Biochemist: Which surface does this 85-residue minibinder cover on the Vibrio bifunctional hydroxymethylpyrimidine kinase/phosphomethylpyrimidine kinase?

The target is MPMADVIVSSKYVLEQFTGVKISDVESATQACQKALEMGPKLILVTNIELEEHFTMMLATPKSIYISQRPMLDFETPPAGVGELTAVVFTTCLVKRMSPVAALRHTNNAVYGVLELTYDNGSSELETIAGQYEFVEPTFDFPVKKLMALSMV

The starting binder is MDDDDDRLLRVIDALDASEEQYEKAAELAAGLLRREFREDDAGGREASIYIQDPNGRIRFVVNADRDGDVDLYRVDDGGRLERLQ

This is the structural model for those sequences.
């Protein structure tokens, strides 16, 4: 495996990397802290479900951040949400956005595509019809700083 | 993130997906990077994006340079790179 500055990971794959089961914010934080010890400077966990919200967690050397969005009540959730999330976040970093700004932009853009998909009744993510969301998202969800990681 | 002289950003996208979904993700990444650089003209950073399956196997590589030129590769079972774009 090449050395990485950044890991963007599903919950499941992060559990496999670290051996930490993720069931809440505390265990997700522990998994991210373990992953940071492996060398990368930035971890994004794309898909933590906490109660009635879909949550992304960003771990930097200094702090843990989350951004949440409402769950949409799809009859069958469309495939590819995690992949879309990873791509948008990575693109933000390549464009030199700060990690916190990238987290915010990514959650907003992904929700915008999901909401359009839901409203259209589409069985597949509307990544072409909703591509304007990647540039200027319609929605704006806050990023919350959970804790400082200076003790890690 | 630091943006000093060593600007190669190495990213691992580690997802639980099918081979078809990995390829679609890689194609979307390439398209977004090309489109954003054309519109912004600000230039990006040099990056290598490794799309990895849950077993730790790299399936696709997206390389971007500072001018927004993007190459997409599939990694075959033998570890060889096949340029797709």
């Amino acid at each position: 495996m090449p050395m990485a500055d950044v890991i963007v990971s599903s919950k499941y794959v992060l559990e496999q990397f670290t051996g930490v089961k993720i069931s809440d914010v505390e265990s997700a934080t522990q998994a991210c802290q373990k992953a940071l010890e492996m060398g990368p400077k930035l971890i994004l966990v794309t898909n933590i479900e906490l109660e009635e919200h879909f949550t992304m967690m960003l771990a930097t050397p200094k702090s843990i951040y989350i951004s949440q969005r409402p769950m949409l009540d799809f009859e069958t959730p469309p495939a590819g949400v995690g992949e879309l999330t990873a791509v948008v976040f990575t693109t933000c970093l390549v464009k030199r956005m700060s990690p916190v700004a990238a987290l915010r932009h990514t959650n907003n853009a992904v929700y915008g595509v999901l909401e359009l998909t839901y409203d259209n009744g589409s069985s597949e993510l509307e990544t072409i019809a909703g591509q304007y969301e990647f540039v200027e998202p319609t929605f704006d969800f806050p990023v919350k700083k959970l804790m400082a990681l200076s003790m890690v | 993130m630091d943006d000093d002289d060593d600007r190669l950003l190495r990213v691992i996208d580690a997802l639980d997906a099918s081979e078809e979904q990995y390829e679609k993700a890689a194609e979307l990444a390439a398209g977004l990077l090309r489109r954003e650089f054309r519109e912004d003209d600000a230039g990006g950073r040099e990056a290598s994006i490794y799309i990895q399956d849950p077993n730790g196997r790299i399936r696709f590589v997206v390389n971007a340079d500072r001018d927004g030129d993007v190459d997409l590769y599939r990694v075959d079972d033998g570890g060889r790179l096949e340029r797709l774009q």

Structural biologist: It covers an exposed strand, Val6 to Ser9, and a neighbouring helical face, Glu83 to Lys95. The binder's first strand pairs with that strand, and its first helix lies against that face. Every structure and outcome here comes from computing and comparing interfaces, not from measurement. Each step edits the parent, our best design so far.

Biochemist: Take Leu9 to Ala, Val11 to Pro, Ile12 to Pro and Ala14 to Gln. Is the prediction better, worse or a tie?

Structural biologist: Far worse, with no reliable placement. The parent's Ile12 and Ala14 hydrogen-bond to the target's backbone. Proline lacks an amide hydrogen, so the strand pairing plausibly suffers.

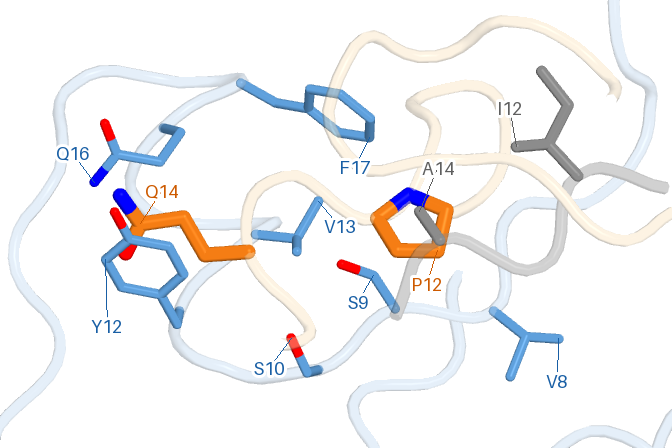
Ala14 to Gln and Ile12 to Pro, overlaid on the parent's pose near target Val8 and Val13, with old side chains gray, new ones orange and target residues blue. Throughout, dashed lines are the polar contacts of just the one model drawn; some don't hold up in repeat predictions, and the text doesn't count them.

Biochemist: With Asp16 to Glu, Leu33 to Val and Glu36 to Phe, is predicted binding weaker?

Structural biologist: Yes, much weaker. Glu16 leaves target Tyr12, and the shorter Val33 loses target Val94. Phe36 rests against target Thr91 and Lys95 but cannot keep the salt bridge to that lysine.

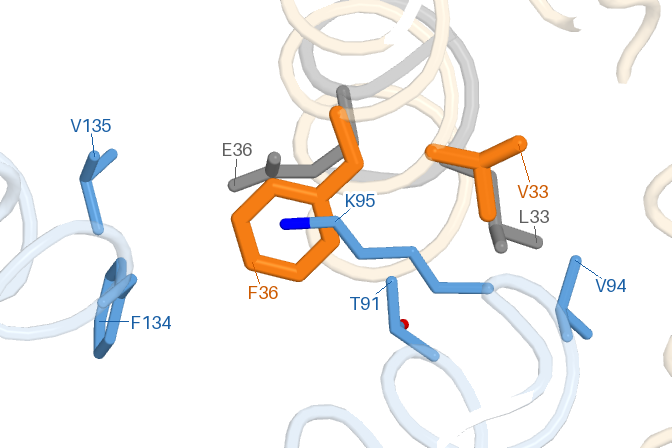
Glu36 to Phe and Leu33 to Val, with target Thr91, Val94 and Lys95.

Biochemist: Would Leu9 to Glu, Ile12 to Ala, Asp16 to Leu and Ala29 to Val improve our hit?

Structural biologist: No, a large predicted setback, and the binder's position becomes uncertain. Leu9 lay against target Leu93, where a charge may be unwelcome, though no edit is isolated.

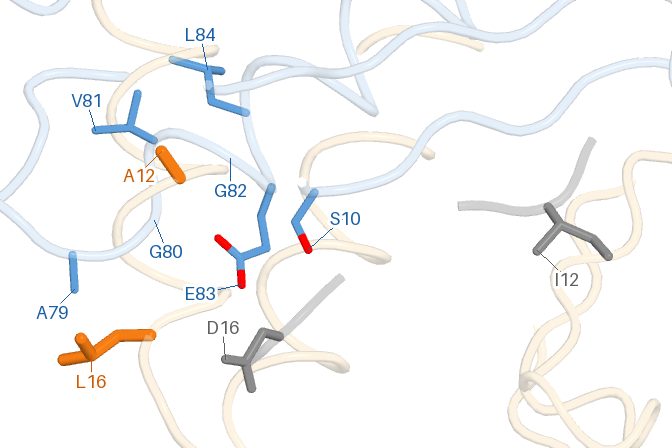
Ile12 to Ala and Asp16 to Leu, overlaid on the parent's pose, with target Ser10 and Glu83.

Biochemist: How would you tag Val11 to Trp, Leu28 to Ile and Leu32 to Asn: better, worse or tied?

Structural biologist: Far worse as modelled, with no dependable complex. Tryptophan may crowd Val11's place between target Val6 and Thr90, while polar asparagine replaces a leucine that met target Phe134.

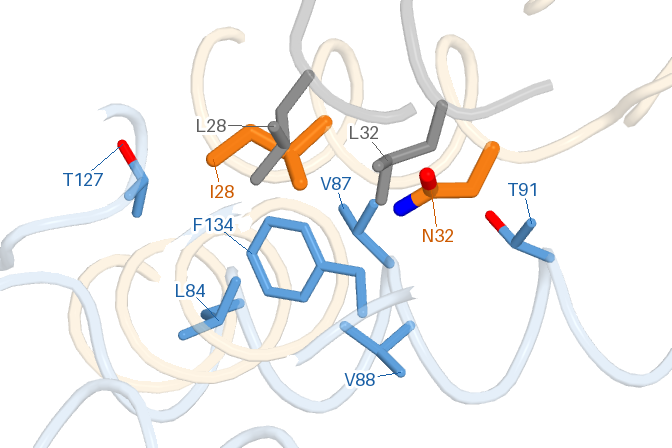
Leu32 to Asn and Leu28 to Ile, overlaid on the parent's pose, with target Val87 and Phe134.

Biochemist: Should Asp13 to Asn, Leu33 to Glu and Arg45 to Tyr weaken predicted binding?

Structural biologist: Yes, greatly, and the new contacts are unclear. Leu33 covered target Thr91 and Val94, probably a poor setting for a carboxylate.

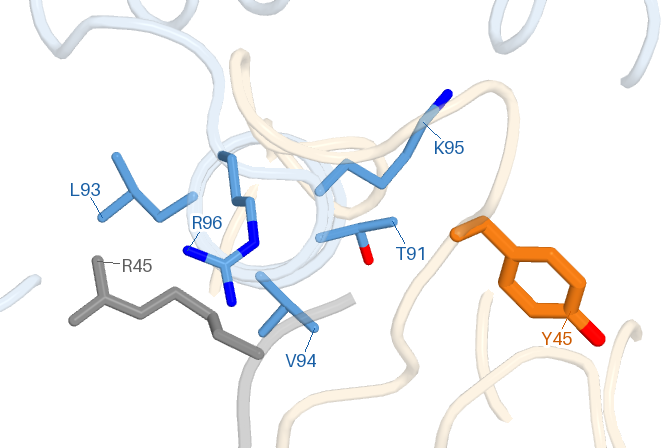
Arg45 to Tyr, overlaid on the parent's pose, with target Val94 and Arg96.

Biochemist: Would we gain from Arg10 to Tyr, Ala14 to Ser, Leu28 to Tyr and Leu32 to His?

Structural biologist: No, the prediction falls sharply and offers no trustworthy arrangement. Ala14, Leu28 and Leu32 met target Phe17, Val87 and Phe134 respectively, and more polar replacements may suit those greasy partners less.

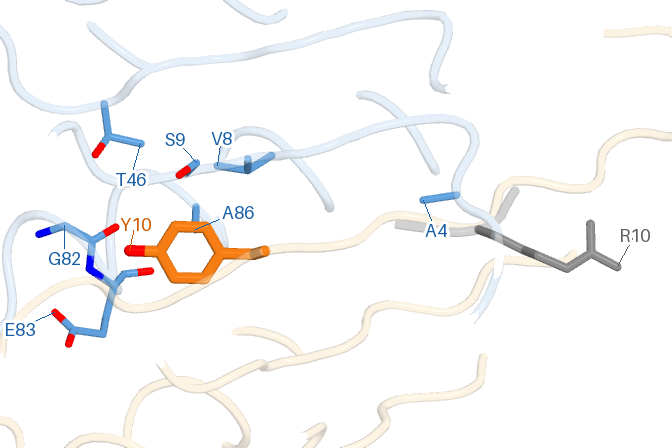
Arg10 to Tyr, overlaid on the parent's pose, with target Ala4 and Val8.

Biochemist: Better, worse or level for Asp16 to Asn, Glu36 to Val and Tyr50 to Glu?

Structural biologist: Computed to be far worse. Val36 touches target Lys95 without the salt bridge, Asn16 leaves target Tyr12, and Glu50 gives up target Pro2. The binder also shifts, separating its Val11 from target Val6, so the blame is hard to assign.

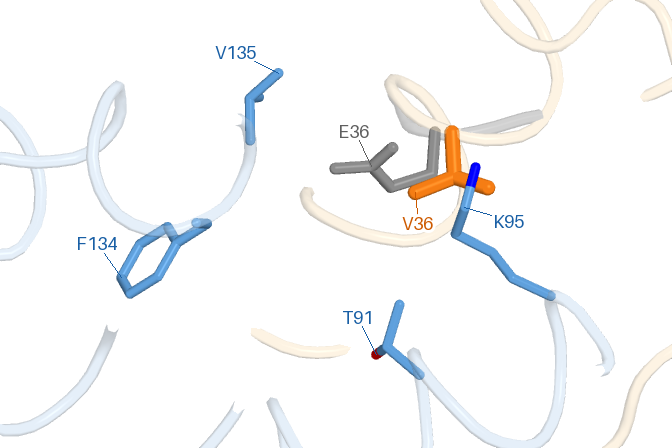
Glu36 to Val, with target Thr91, Lys95 and Phe134.

Biochemist: Is a variant with Leu9 to Met, Arg10 to Ala, Ile12 to Phe and Arg35 to Asp expected to bind less well?

Structural biologist: Yes, far less well, without a credible docking. Arg10 and Ile12 fitted against the target's N-terminus, and shrinking one while enlarging the other may spoil that fit.

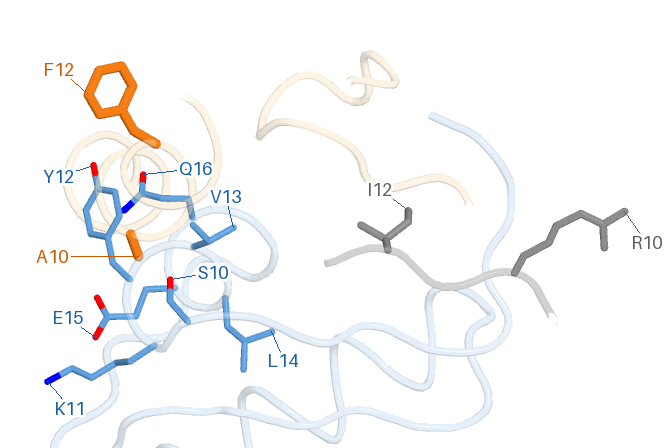
Ile12 to Phe and Arg10 to Ala, overlaid on the parent's pose, with target Tyr12 and Val13.

Biochemist: Would Leu9 to Ala, Gln21 to Ile, Leu32 to Ile and Phe37 to Arg improve on the parent?

Structural biologist: No, a major modelled setback, with the placement unresolved. Alanine may fall short of target Leu93, and Arg37 could face repulsion from target Lys95.

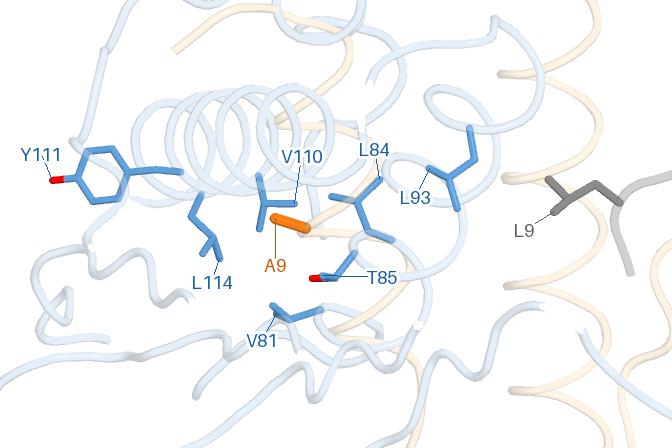
Leu9 to Ala, overlaid on the parent's pose, with target Leu84 and Leu93.

Biochemist: Which tag fits Leu8 to Thr, Leu15 to Phe and Gln52 to Asn?

Structural biologist: Far worse, by prediction. Leu15 met target Glu83, and Phe15 reaches further, including target Val8 to Ser10. However, binder Arg45 loses its backbone hydrogen bond to target Val94, and binder Leu9 leaves target Asp5. Added packing need not improve the whole interface.

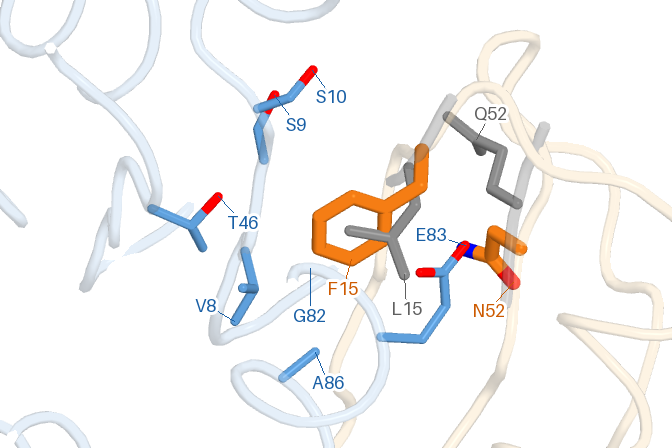
Leu15 to Phe and Gln52 to Asn, with target Val8, Ser9 and Glu83.

Biochemist: Does computed binding drop with Asp3 to Asn, Gln21 to Trp, Glu39 to His and Gly44 to Asn?

Structural biologist: Yes, steeply, although these positions had at most marginal contact. Trp21 now presses on target Gly80, the binder moves, and its Arg10 loses backbone pairing with target Asp5. The added bulk may displace it.

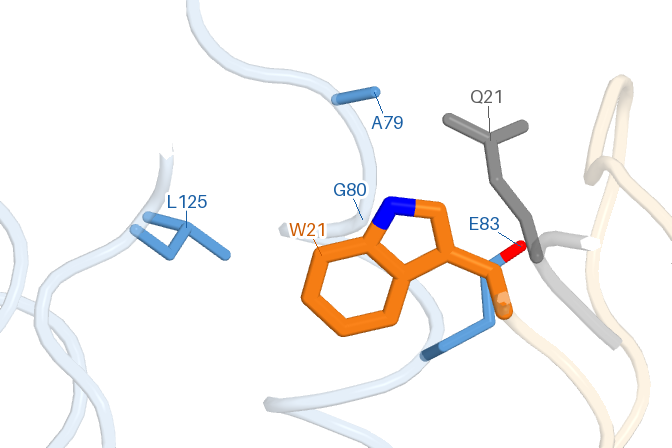
Gln21 to Trp, with target Ala79, Gly80 and Glu83.

Biochemist: Would adopting Arg10 to Ala, Leu32 to Phe and Ala47 to Leu help?

Structural biologist: No, the predicted loss is large, and no convincing complex emerges. Ala10 removes a side chain beside target Met3, and Leu47 might crowd target Val94, but the cause remains open.

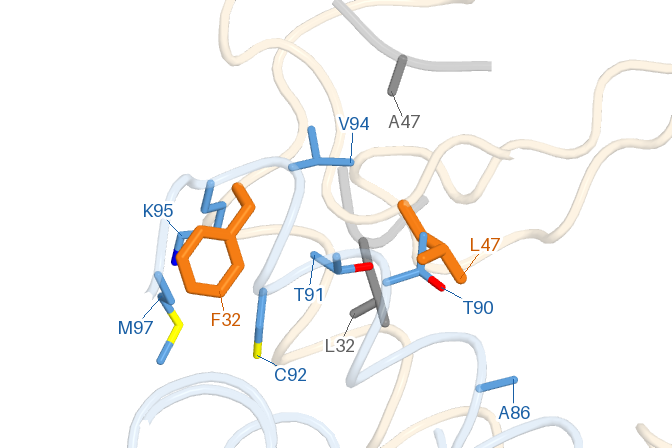
Leu32 to Phe and Ala47 to Leu, overlaid on the parent's pose, with target Thr90 and Val94.

Biochemist: Better, worse or a tie for Arg10 to Tyr, Val11 to Tyr, Ile12 to Phe and Gly44 to Glu?

Structural biologist: Much worse as computed. The binder's strand slips: Tyr10 pairs with target Val8 instead of Asp5 and Val6, and binder Ala14 loses its bond to Val8. Tyr11 reaches target Gly82 and Glu83. The rings may be too large for the original register.

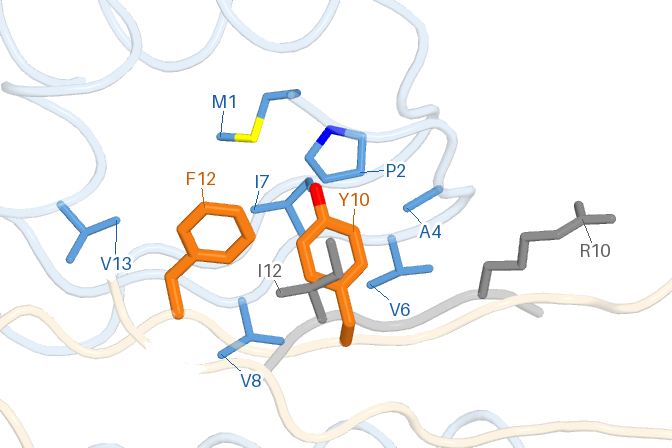
Ile12 to Phe and Arg10 to Tyr, with the parent overlaid on the new pose near target Ala4, Ile7 and Val8.

Biochemist: Do Ala17 to Gly, Gln21 to Lys, Arg35 to His and Phe37 to Tyr reduce expected binding?

Structural biologist: Yes, severely, leaving the geometry in doubt. Ala17 sat against target Glu83, and glycine may loosen its loop. The others only grazed the target, so their contacts explain little.

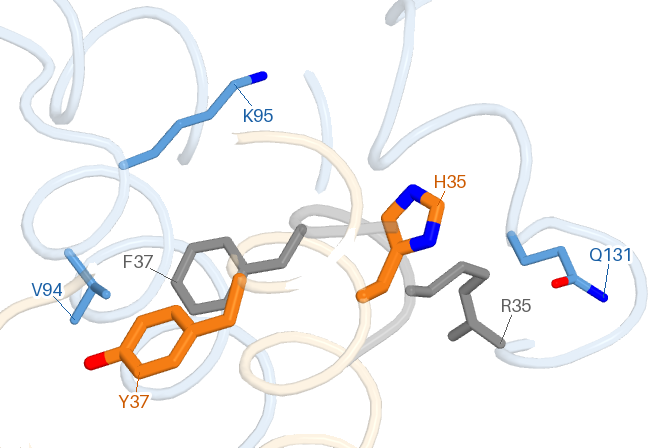
Phe37 to Tyr and Arg35 to His, with target Val94, Lys95 and Gln131.

Biochemist: Would Asp3 to Glu, Ile12 to Ala, Leu28 to Ile and Tyr50 to Val be an upgrade?

Structural biologist: No, a large computed setback. Ala12 keeps the backbone bonds but loses target Met1 and Ala4, while Val50 loses target Pro2. Ile28 gains target Leu84 and Thr127, apparently too little to offset uncovering the N-terminus.

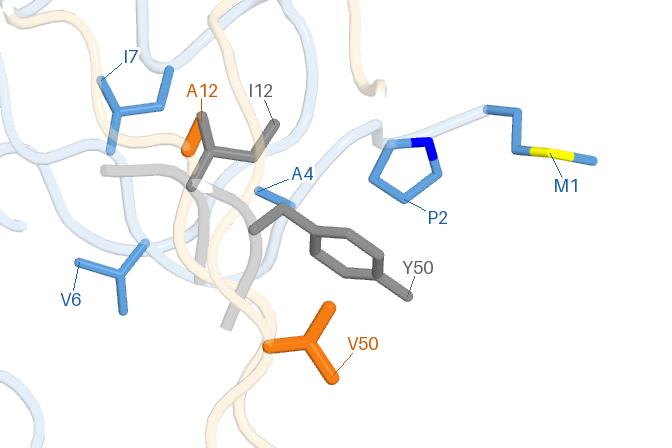
Ile12 to Ala and Tyr50 to Val, with target Met1, Pro2 and Ala4.

Biochemist: How do you tag Leu15 to Glu, Glu36 to Asp and Asp40 to Pro?

Structural biologist: Worse, in the prediction. Glu15 leaves target Glu83, perhaps through repulsion, and the shorter Asp36 loses the bridge to target Lys95. The binder repositions, and its Arg10 unpairs from target Asp5. The starting design remains the parent.

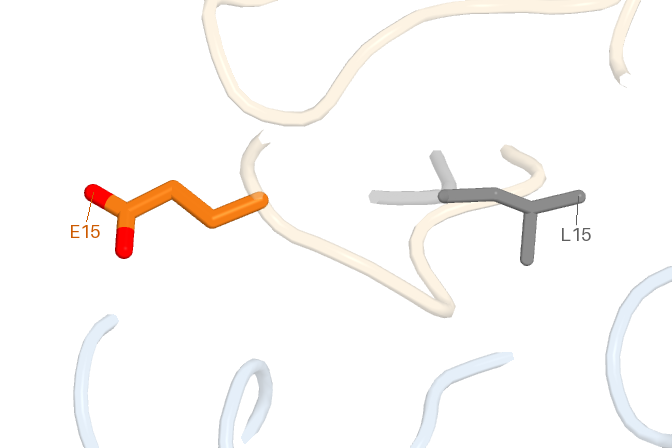
Leu15 to Glu, with the parent overlaid on the new pose and no target residue near enough to draw.

Biochemist: With Leu15 to Val, Ala25 to Arg, Arg35 to Gln and Gly43 to Ser, is modelled binding weaker?

Structural biologist: No, it is predicted to bind better, and all these edits carry forward. Arg25 adds a salt bridge to target Glu83, which alanine merely touched. Ser43 hydrogen-bonds to the backbone of target Val94, where glycine had no stable contact. Val15 and Gln35 only brush the target. The new polar bonds plausibly help, although binder Ala14 loses its bond to target Ser10.

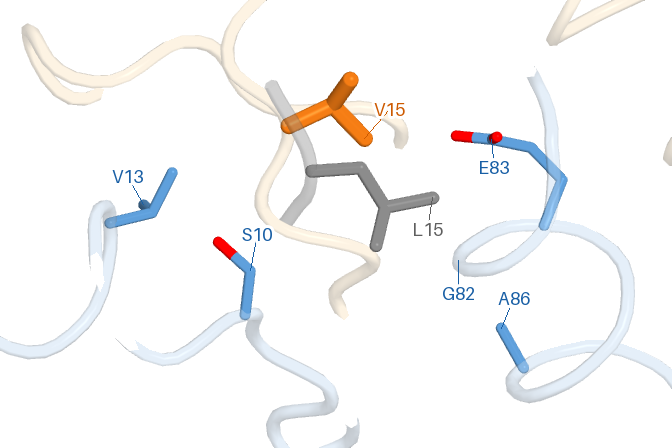
Leu15 to Val, with target Val13 and Glu83.

Biochemist: Would adding Leu32 to Phe, Glu36 to Val and Glu39 to Val improve that parent?

Structural biologist: Yes, a predicted improvement, and these edits are kept. Phe32 retains target Leu84, Val87 and Thr127, trading Phe134 for Gly80, Glu83 and Leu125. Val36 adds target Val87 to Thr91 and Phe134. Val39 meets target Gln131, Phe134 and Val135, where glutamate had no lasting contact. Nonpolar side chains seem to suit this largely hydrophobic patch.

Leu32 to Phe and Glu36 to Val both appeared in losing variants, so context probably matters. In this parent, Glu36 already lacks its bridge to target Lys95, which may make it cheaper to replace.

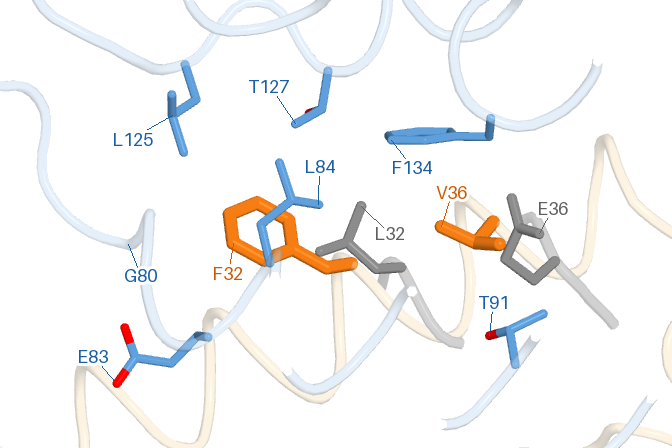
Leu32 to Phe and Glu36 to Val, with target Leu84, Thr91, Leu125 and Phe134.

Biochemist: Which design is best overall?

Structural biologist: That one, combining the last two steps and predicted to be far better than the start: MDDDDDRLLRVIDAVDASEEQYEKRAELAAGFLRQVFRVDDASGREASIYIQDPNGRIRFVVNADRDGDVDLYRVDDGGRLERLQ

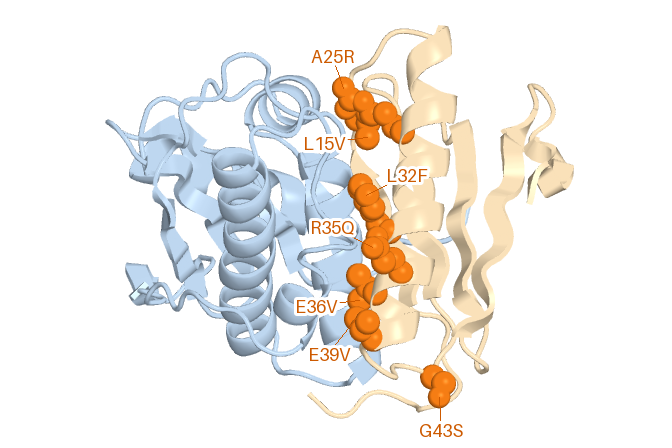
The whole final complex, with the target pale blue, the binder pale orange and side chains that differ from the start as orange spheres.

Biochemist: What does this target want from a binder?

Structural biologist: The predictions favor a binder strand paired with target Asp5 to Val8, carrying aliphatic residues at 9, 11 and 12, arginine at 10 and alanine at 14, with binder Tyr50 covering target Pro2. On the binder's helix, they favor a positive charge at 25 for target Glu83, an aromatic at 32, glutamine at 35 to hydrogen-bond with target Thr127, and compact hydrophobics at 36 and 39 against target Phe134.

Since the edits come in groups, individual preferences remain inferences. With that caution, the predictions disfavor prolines or bulky rings in the pairing strand, trimmed side chains over the target's N-terminus, and new charges against its hydrophobic patches.